The target is a death domain-containing protein from Amphimedon queenslandica.

Target sequence: MAATHSNGSELTIQDLALVETVLKEAMFGPVSWEQLGLALGIYITTLNVIEKEKGDSTDYLRKTLQQWLNKVDKVKDTRWPTLIKAVRSTGDNAAADRMPNAIKKHRKGIRIYIDRICQKNE

Starting binder: SRTVAQIDALLATFPPDNDPLIIRLLHLAERLIDEHDRETDPDERREMTAAIRRAKRALRHSSRVLEALDNQ

Here is the predicted structure of the unmutated complex.
Amino acid sequence: MAATHSNGSELTIQDLALVETVLKEAMFGPVSWEQLGLALGIYITTLNVIEKEKGDSTDYLRKTLQQWLNKVDKVKDTRWPTLIKAVRSTGDNAAADRMPNAIKKHRKGIRIYIDRICQKNE
Amino acid sequence: SRTVAQIDALLATFPPDNDPLIIRLLHLAERLIDEHDRETDPDERREMTAAIRRAKRALRHSSRVLEALDNQ
Repeated sequence: MAATHSNGSELTIQDLALVETVLKEAMFGPVSWEQLGLALGIYITTLNVIEKEKGDSTDYLRKTLQQWLNKVDKVKDTRWPTLIKAVRSTGDNAAADRMPNAIKKHRKGIRIYIDRICQKNE
Repeated sequence: SRTVAQIDALLATFPPDNDPLIIRLLHLAERLIDEHDRETDPDERREMTAAIRRAKRALRHSSRVLEALDNQ
């Protein structure tokens, strides 16, 4: 059970919206979606298929994150430290530096919501 | 009630550190509290109260787990 701390839990496809929110809060530029996908272990051929679909860089980023969360190609894990390292490898050190606080902000929001609900009906 | 069944189904395999499932449980609990406010059948109200308590216990546990994760 101790091994399931923040470093042990893997994200799943159910976490897609959370991952998008964290990257947006960290100000990661969606135009770097392809570099991010490569850093996460996704084959260039998979990314080329995504690029041929209709959409903008935000759409391509979402689809790339879907492939990552589904562990396609050479994806080894779907943990936050892996995503942060991949963001850093795109050259966006500032976004990578912001991600830990963005994650904490989201979880603090969940804890505030829990407190509010637990106070109701008392 | 349907909301009680949904809460119990979620709680059966509830991971305390899964943010989307925590949010789902929060939405279900909020809905059940609203339903409980409108329910007049005493037997239904007792079932709803018990389910609200079960959901709150799981949510408080999740809050402690999330706090522990933030401290790492």

Nothing here has been measured: every structure and every effect on binding is a prediction.

Asparagine 18 to serine, with glutamate 67 to alanine, gives a better predicted binder. The binder's residue 18 lies in a loop and has no steady hold on the target in either form, while residue 67, on the third helix, rests against the target's Arg111 before and after. Around them, the binder's Ser63 gains hydrogen bonds to Arg111 and its Leu69 meets target Arg107, although its Asp19 loses a salt bridge to that arginine. The benefit seems indirect and cannot be assigned to either mutation. This mutant becomes the working design.

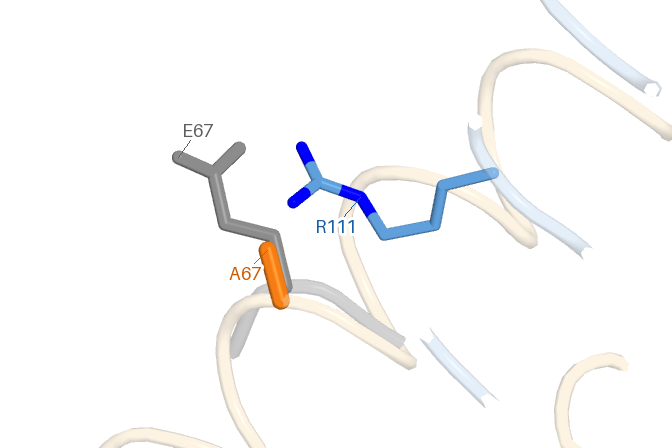
Glutamate 67 to alanine beside target Arg111, with the old side chain in gray, the new one in orange and the target in blue. These views use one predicted model apiece and draw its polar contacts as dashes; the text counts only contacts that most of the models share.

With leucine 21 to glutamine and isoleucine 33 to phenylalanine, both on the second helix, the mutant is predicted to outperform the working design. Leu21 only grazes the target's Gln14, whereas glutamine can hydrogen-bond to it. Phe33 keeps the isoleucine's contacts with target Lys120 and Asn121, and the binder's Thr49 and Ile52 now reach target Glu122. The new hydrogen bond or the broader packing surface could each be responsible, and both mutations are carried forward.

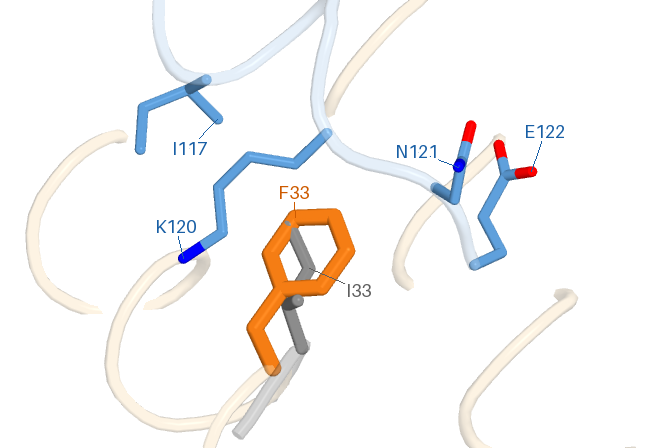
Isoleucine 33 to phenylalanine, with target Ile117, Lys120, Asn121 and Glu122.

The computed effect of phenylalanine 33 to glutamate plus arginine 60 to valine is strongly unfavorable. Glu33 makes no lasting contact, even with the target's Lys120 nearby, and the binder's Thr49 and Ile52 let go of target Glu122. Val60 still touches target Cys118, as the arginine does. The contacts point toward the missing ring, but removing the arginine's charge may also matter.

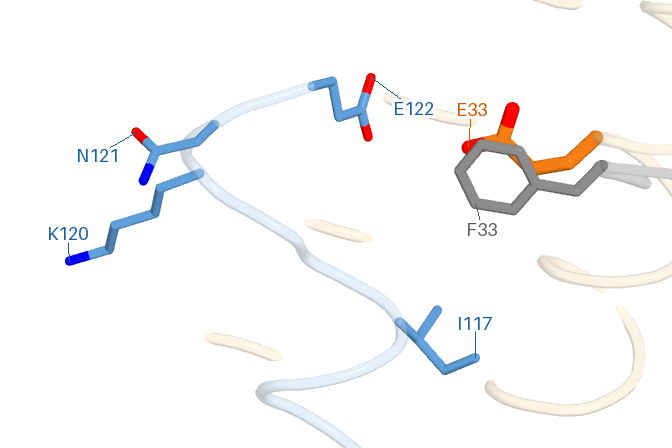
Phenylalanine 33 to glutamate, with target Ile117, Lys120, Asn121 and Glu122.

With leucine 26 to phenylalanine and leucine 66 to arginine, the binder likely ranks far below the working design. No reliable bound arrangement emerges, so we can reason only from the old contacts. Leu26 nestles among the target's Tyr113, Ile114 and Ile117, where a ring may be too bulky. Leu66 lies against target Arg107, Ile110 and Arg111, where another positive charge would probably be repelled.

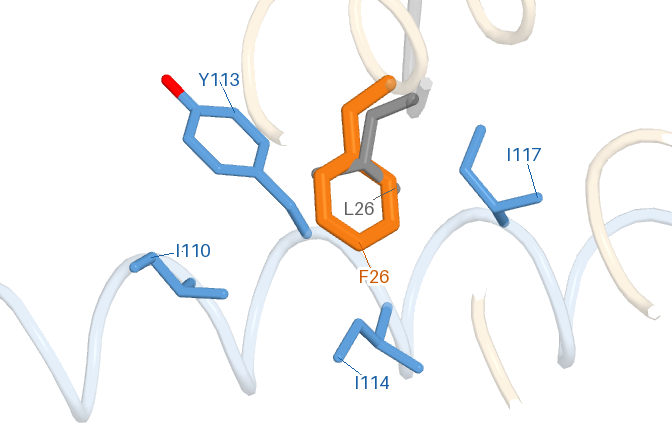
Leucine 26 to phenylalanine, with target Ile110, Tyr113, Ile114 and Ile117.

The verdict on leucine 59 to valine with glutamine 72 to lysine is much poorer predicted binding. Val59 still reaches the target's Ile114, while at the binder's tip Lys72 gives up the glutamine's contact with target His5 and just brushes Asn7. Hydrogen bonds from the binder's Asp17, Gln21 and Ser63 are lost too. Perhaps the shorter valine lets the helix settle differently, but the two mutations cannot be separated.

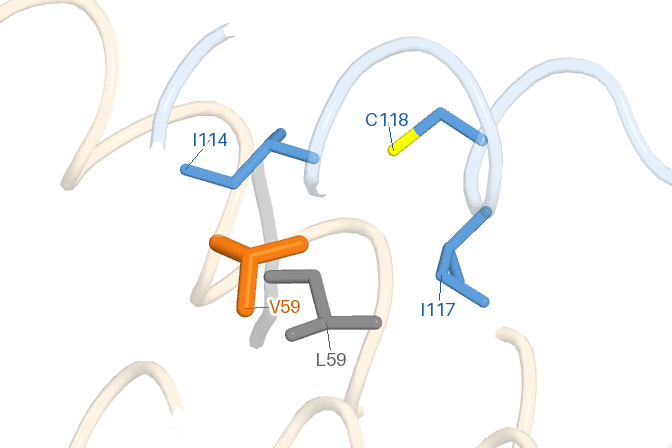
Leucine 59 to valine, with target Ile114, Ile117 and Cys118.

Proline 20 to alanine, with isoleucine 22 to leucine, makes a worse binder in the prediction. Pro20 sits against the target's Gln14 and Asp15, and alanine hardly reaches even Gln14. Leu22 keeps target Ile110 but loses Ile114. The binder's Asp17 also drops its hydrogen bonds to target Ser9, so thinner packing at the start of the second helix may unsettle the preceding loop.

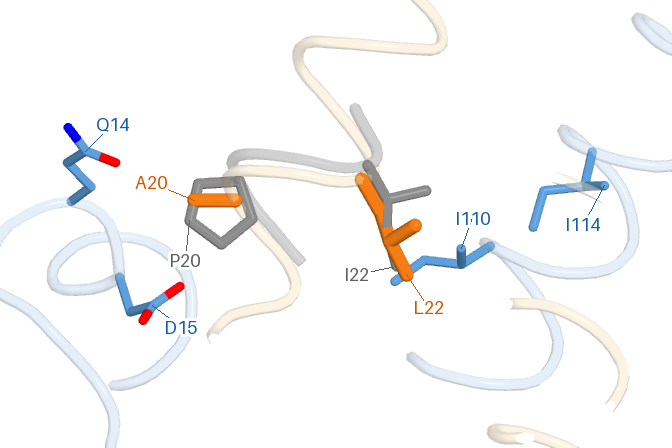
Proline 20 to alanine and isoleucine 22 to leucine, with target Gln14, Asp15, Ile110 and Ile114.

Given glutamate 30 to glutamine and arginine 60 to glutamine, the mutant is expected to fall well short of the working design. Glu30 hydrogen-bonds to the target's Tyr113 and lies against Ile117, and Arg60 covers target Cys118. Neither glutamine holds a steady contact, and the binder docks differently. These look like gentle substitutions, but each removes a charge that may help orient the binder.

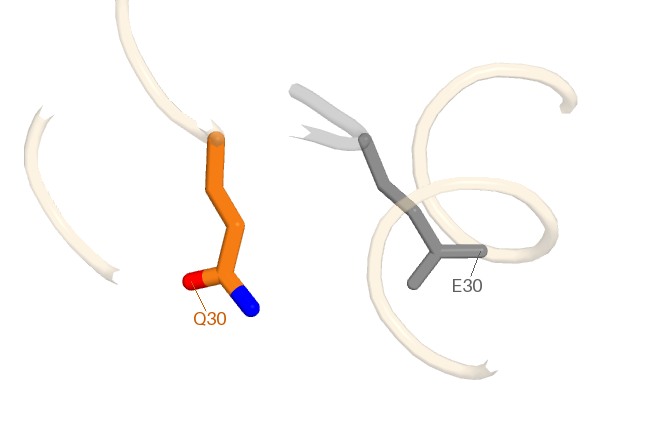
Glutamate 30 to glutamine, with the old binder laid onto the new pose and no target residue close enough to draw.

Isoleucine 22 to phenylalanine together with isoleucine 52 to leucine is computed to be very unfavorable for binding. Phe22 retains the target's Ile110 and Ile114 and adds Thr4, while Leu52 still touches target Glu122. The binder's Asp19 picks up target His5, but its Asp17 loses Gly8 and Ser9. The ring may be displacing the target's N-terminal segment, trading away useful contacts for new ones.

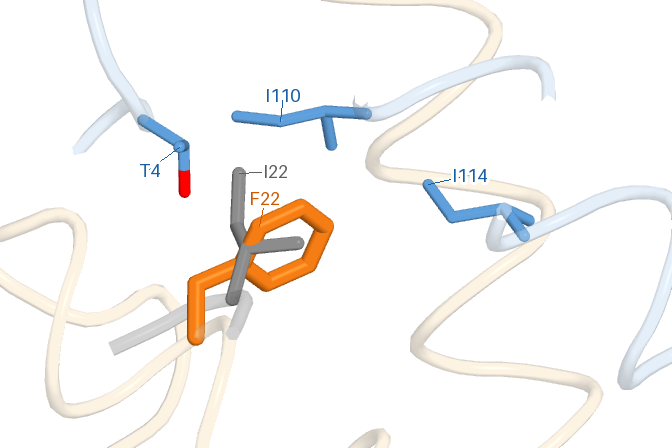
Isoleucine 22 to phenylalanine, with target Thr4, Ile110 and Ile114.

With aspartate 19 to serine, the binder likely ranks above the working design. The aspartate touches the target's Leu18 and Ile110 and hydrogen-bonds to His106. Serine keeps that bond and sits against the histidine itself. Since the aspartate no longer has its salt bridge, I suspect a small neutral hydroxyl is simply cheaper to bury beside those hydrophobic residues. Ser19 joins the working design.

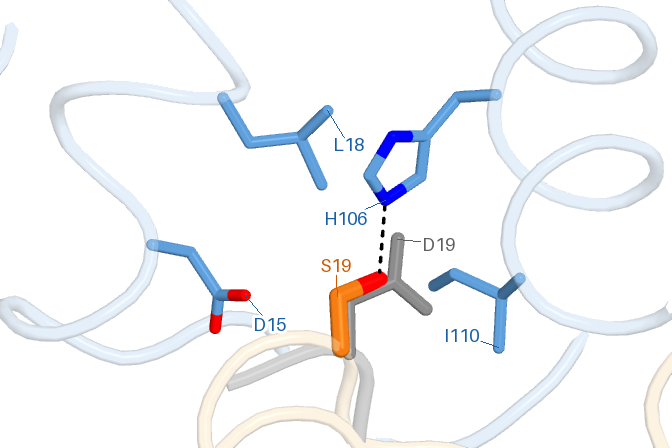
Aspartate 19 to serine, with target Asp15, Leu18, His106 and Ile110.

For phenylalanine 33 to threonine with leucine 66 to glutamine, the upshot is far poorer predicted binding. Thr33 no longer holds the target's Lys120 and Asn121, and Gln66 keeps target Arg107 and Arg111 but loses Ile110. The binder's Lys56 also loses its backbone hydrogen bonds to target Cys118 and Lys120 and its salt bridge to Glu122. Both mutations remove hydrophobic surface, and either could loosen the fit.

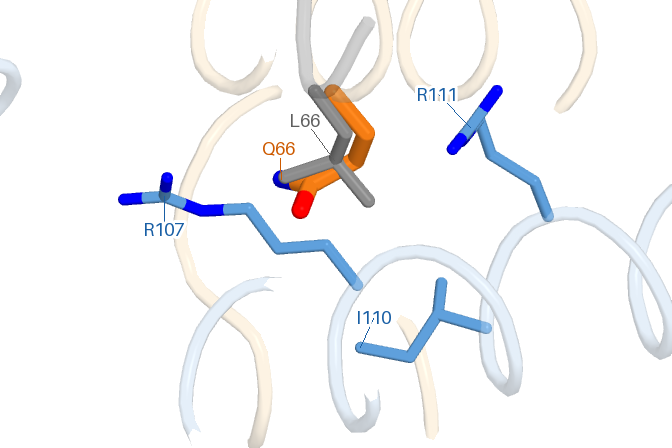
Leucine 66 to glutamine, with target Arg107, Ile110 and Arg111.

Alanine 67 to glutamate brings essentially no change in predicted binding. The alanine only skims the target's Arg111, and the restored glutamate forms a salt bridge with it. Such a pair may gain little over being solvated separately. This hints that the first mutant owes more to Ser18, although the background now differs. Ala67 stays.

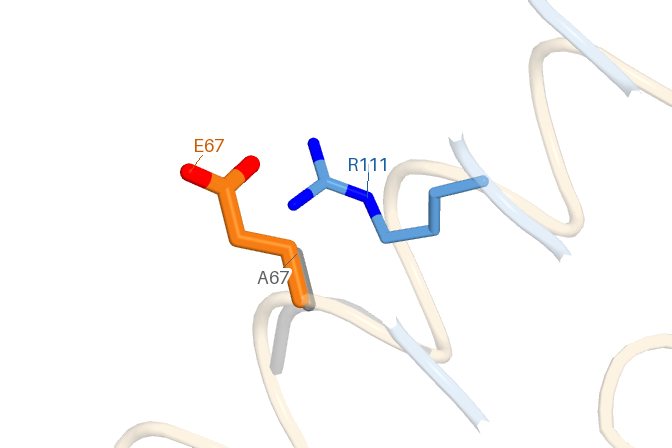
Alanine 67 to glutamate, with target Arg111.

Carrying leucine 26 to glutamine and aspartate 70 to glycine, the mutant is predicted to badly underperform the working design. The binder can no longer be placed with confidence. Glutamine would put a polar amide against the target's Tyr113, Ile114 and Ile117. Glycine would remove Asp70's salt bridge to target Arg107 and its contact with Lys104, and might fray the helix as well.

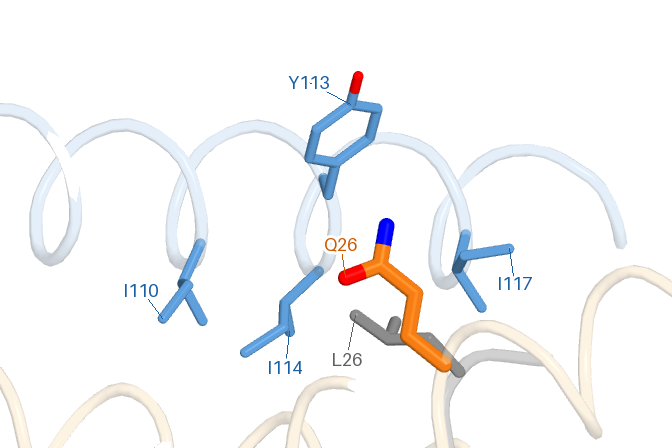
Leucine 26 to glutamine, with target Ile110, Tyr113, Ile114 and Ile117.

The modelled effect of alanine 68 to arginine is neutral. Neither side chain engages the target steadily, so this spot on the third helix probably has room to spare. The working design keeps its alanine.

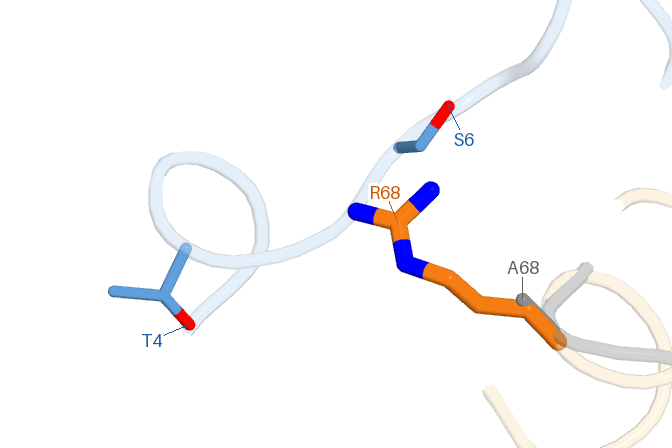
Alanine 68 to arginine, with target Thr4 and Ser6.

With leucine 66 to tyrosine, the binder likely ranks below the working design. The ring meets the same target residues, Arg107, Ile110 and Arg111, but on the binder's second helix Ile23 replaces Ile22 against Ile110. That small shift suggests the site accommodates extra bulk only at some cost to the fit.

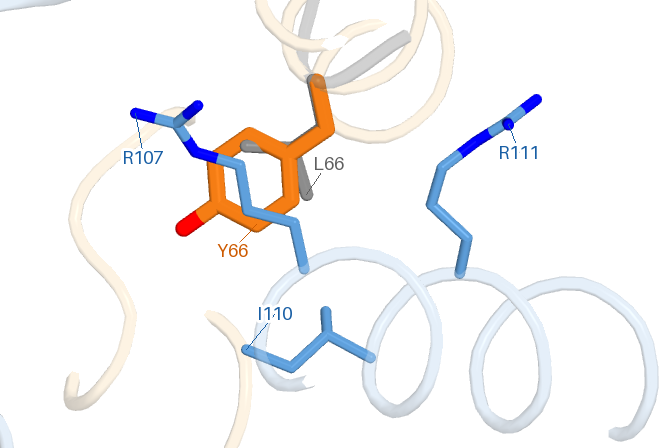
Leucine 66 to tyrosine, with target Arg107, Ile110 and Arg111.

Serine 63 to proline comes down to much poorer predicted binding. There is no trustworthy model of the complex. Ser63 hydrogen-bonds to the target's Arg111 and lies against Ile114. Proline has neither a hydroxyl nor a backbone NH, and it would probably kink the third helix right where it meets the target.

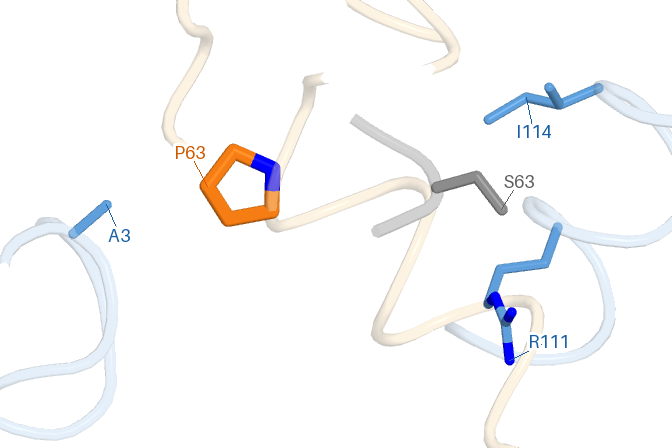
Serine 63 to proline, with the mutant laid onto the earlier design's pose beside target Ala3, Arg111 and Ile114.

Proline 20 to serine, with phenylalanine 33 to methionine, leaves predicted binding about where it is. Ser20 stays against the target's Gln14 and hydrogen-bonds to Asp15, though the binder's Gln21 loses its bond to Gln14. Met33 keeps target Lys120 but not Asn121. Each may be a fair substitute, or a gain may be hiding a loss. Neither is kept.

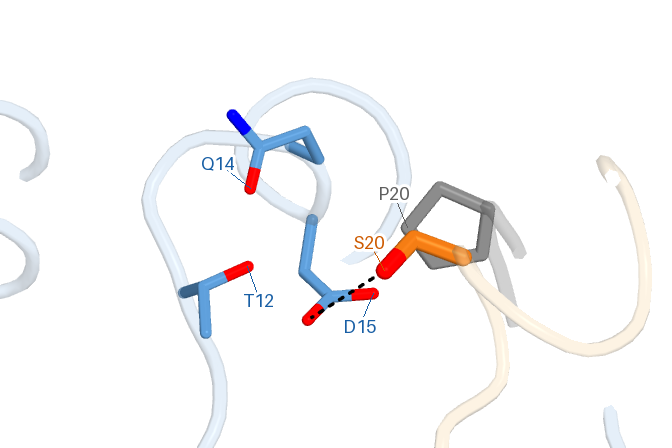
Proline 20 to serine, with target Thr12, Gln14 and Asp15.

With leucine 66 to glutamate and alanine 67 to glutamate, the mutant is expected to trail the working design by a wide margin. Glu66 forms a salt bridge with the target's Arg107 but gives up the leucine's packing, including Ile110, and the binder's Ser63 loses its bonds to target Arg111. Glu67 only grazes that arginine. Because Glu67 alone is neutral, position 66 is the likely cause: charge pairing apparently cannot replace hydrophobic contact here.

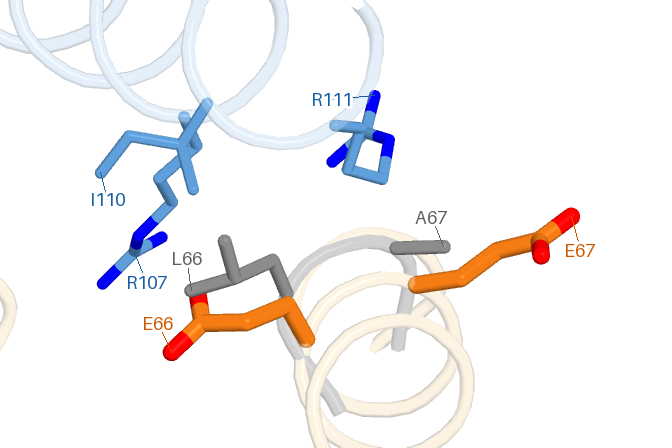
Leucine 66 and alanine 67 to glutamate, with target Arg107, Ile110 and Arg111.

Phenylalanine 33 to aspartate plus leucine 66 to tryptophan is unfavorable for binding in the model. Asp33 makes a salt bridge with the target's Lys120 and a hydrogen bond to Asn121, but the binder's Lys56 loses its bond to target Cys118. Trp66 keeps the leucine's partners while, as with tyrosine, the binder's Ile22 slips off target Ile110. Bulk at 66 could account for the decline, so the aspartate's own effect remains uncertain.

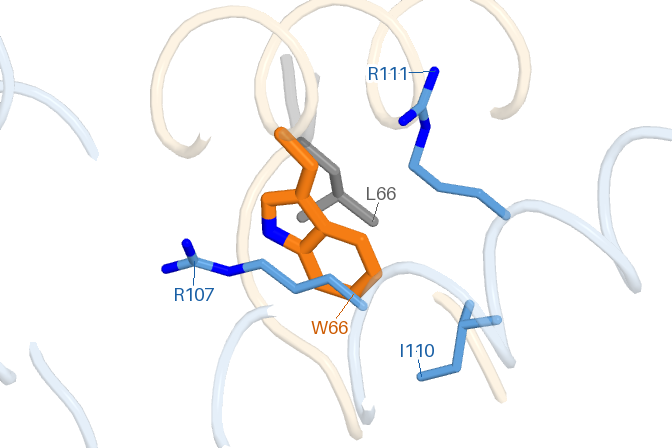
Leucine 66 to tryptophan, with target Arg107, Ile110 and Arg111.

With lysine 56 to arginine and leucine 59 to lysine, the binder likely ranks far below the working design. The prediction cannot settle on a bound position. Lys56 bonds to the backbone of the target's Cys118 and Lys120 and pairs with Glu122, a geometry that arginine may not reproduce. Lys59 would press a charge against target Ile114 where leucine offers a hydrophobic surface.

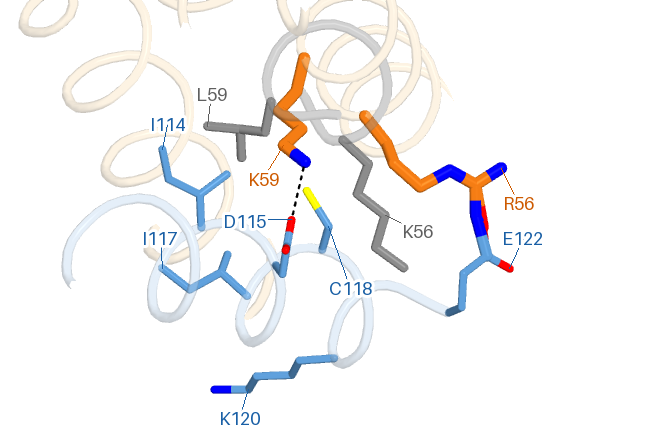
Lysine 56 to arginine and leucine 59 to lysine, with target Ile114, Asp115, Ile117, Cys118, Lys120 and Glu122.

The best design overall carries Ser18, Ser19, Gln21, Phe33 and Ala67. Its interface is modelled with confidence, and it is predicted to bind far better than the start.

Final binder: SRTVAQIDALLATFPPDSSPQIIRLLHLAERLFDEHDRETDPDERREMTAAIRRAKRALRHSSRVLAALDNQ

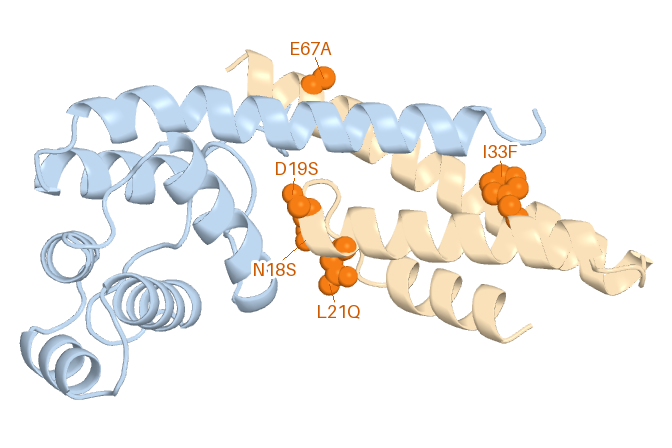
The whole final complex, with the target in pale blue, the binder in pale orange and side chains that differ from the start as orange spheres.

The predictions favor a binder that covers the target's helical stripe of Ile110, Tyr113, Ile114 and Ile117 with medium-sized aliphatic side chains: Ile22, Leu26, Leu59 and Leu66. Mutants with rings, polar groups or charges at these positions all fare worse, though only position 66 is changed on its own. Binder position 33, beside target Lys120 and Asn121, does best with a sizeable hydrophobic residue such as phenylalanine or methionine.

Around that core, the predictions favor well-placed polar groups. A small neutral Ser19 suits target His106, and the best design also pairs its Asp17 with target Ser9, Gln21 with Gln14, Glu30 with Tyr113, Ser63 with Arg111 and Asp70 with Arg107. Its Lys56 and Arg60 hold the target's end around Cys118. Binder positions 67 and 68 appear tolerant. The things to avoid are proline within the third helix, extra bulk in the core, and giving up hydrophobic packing for a salt bridge.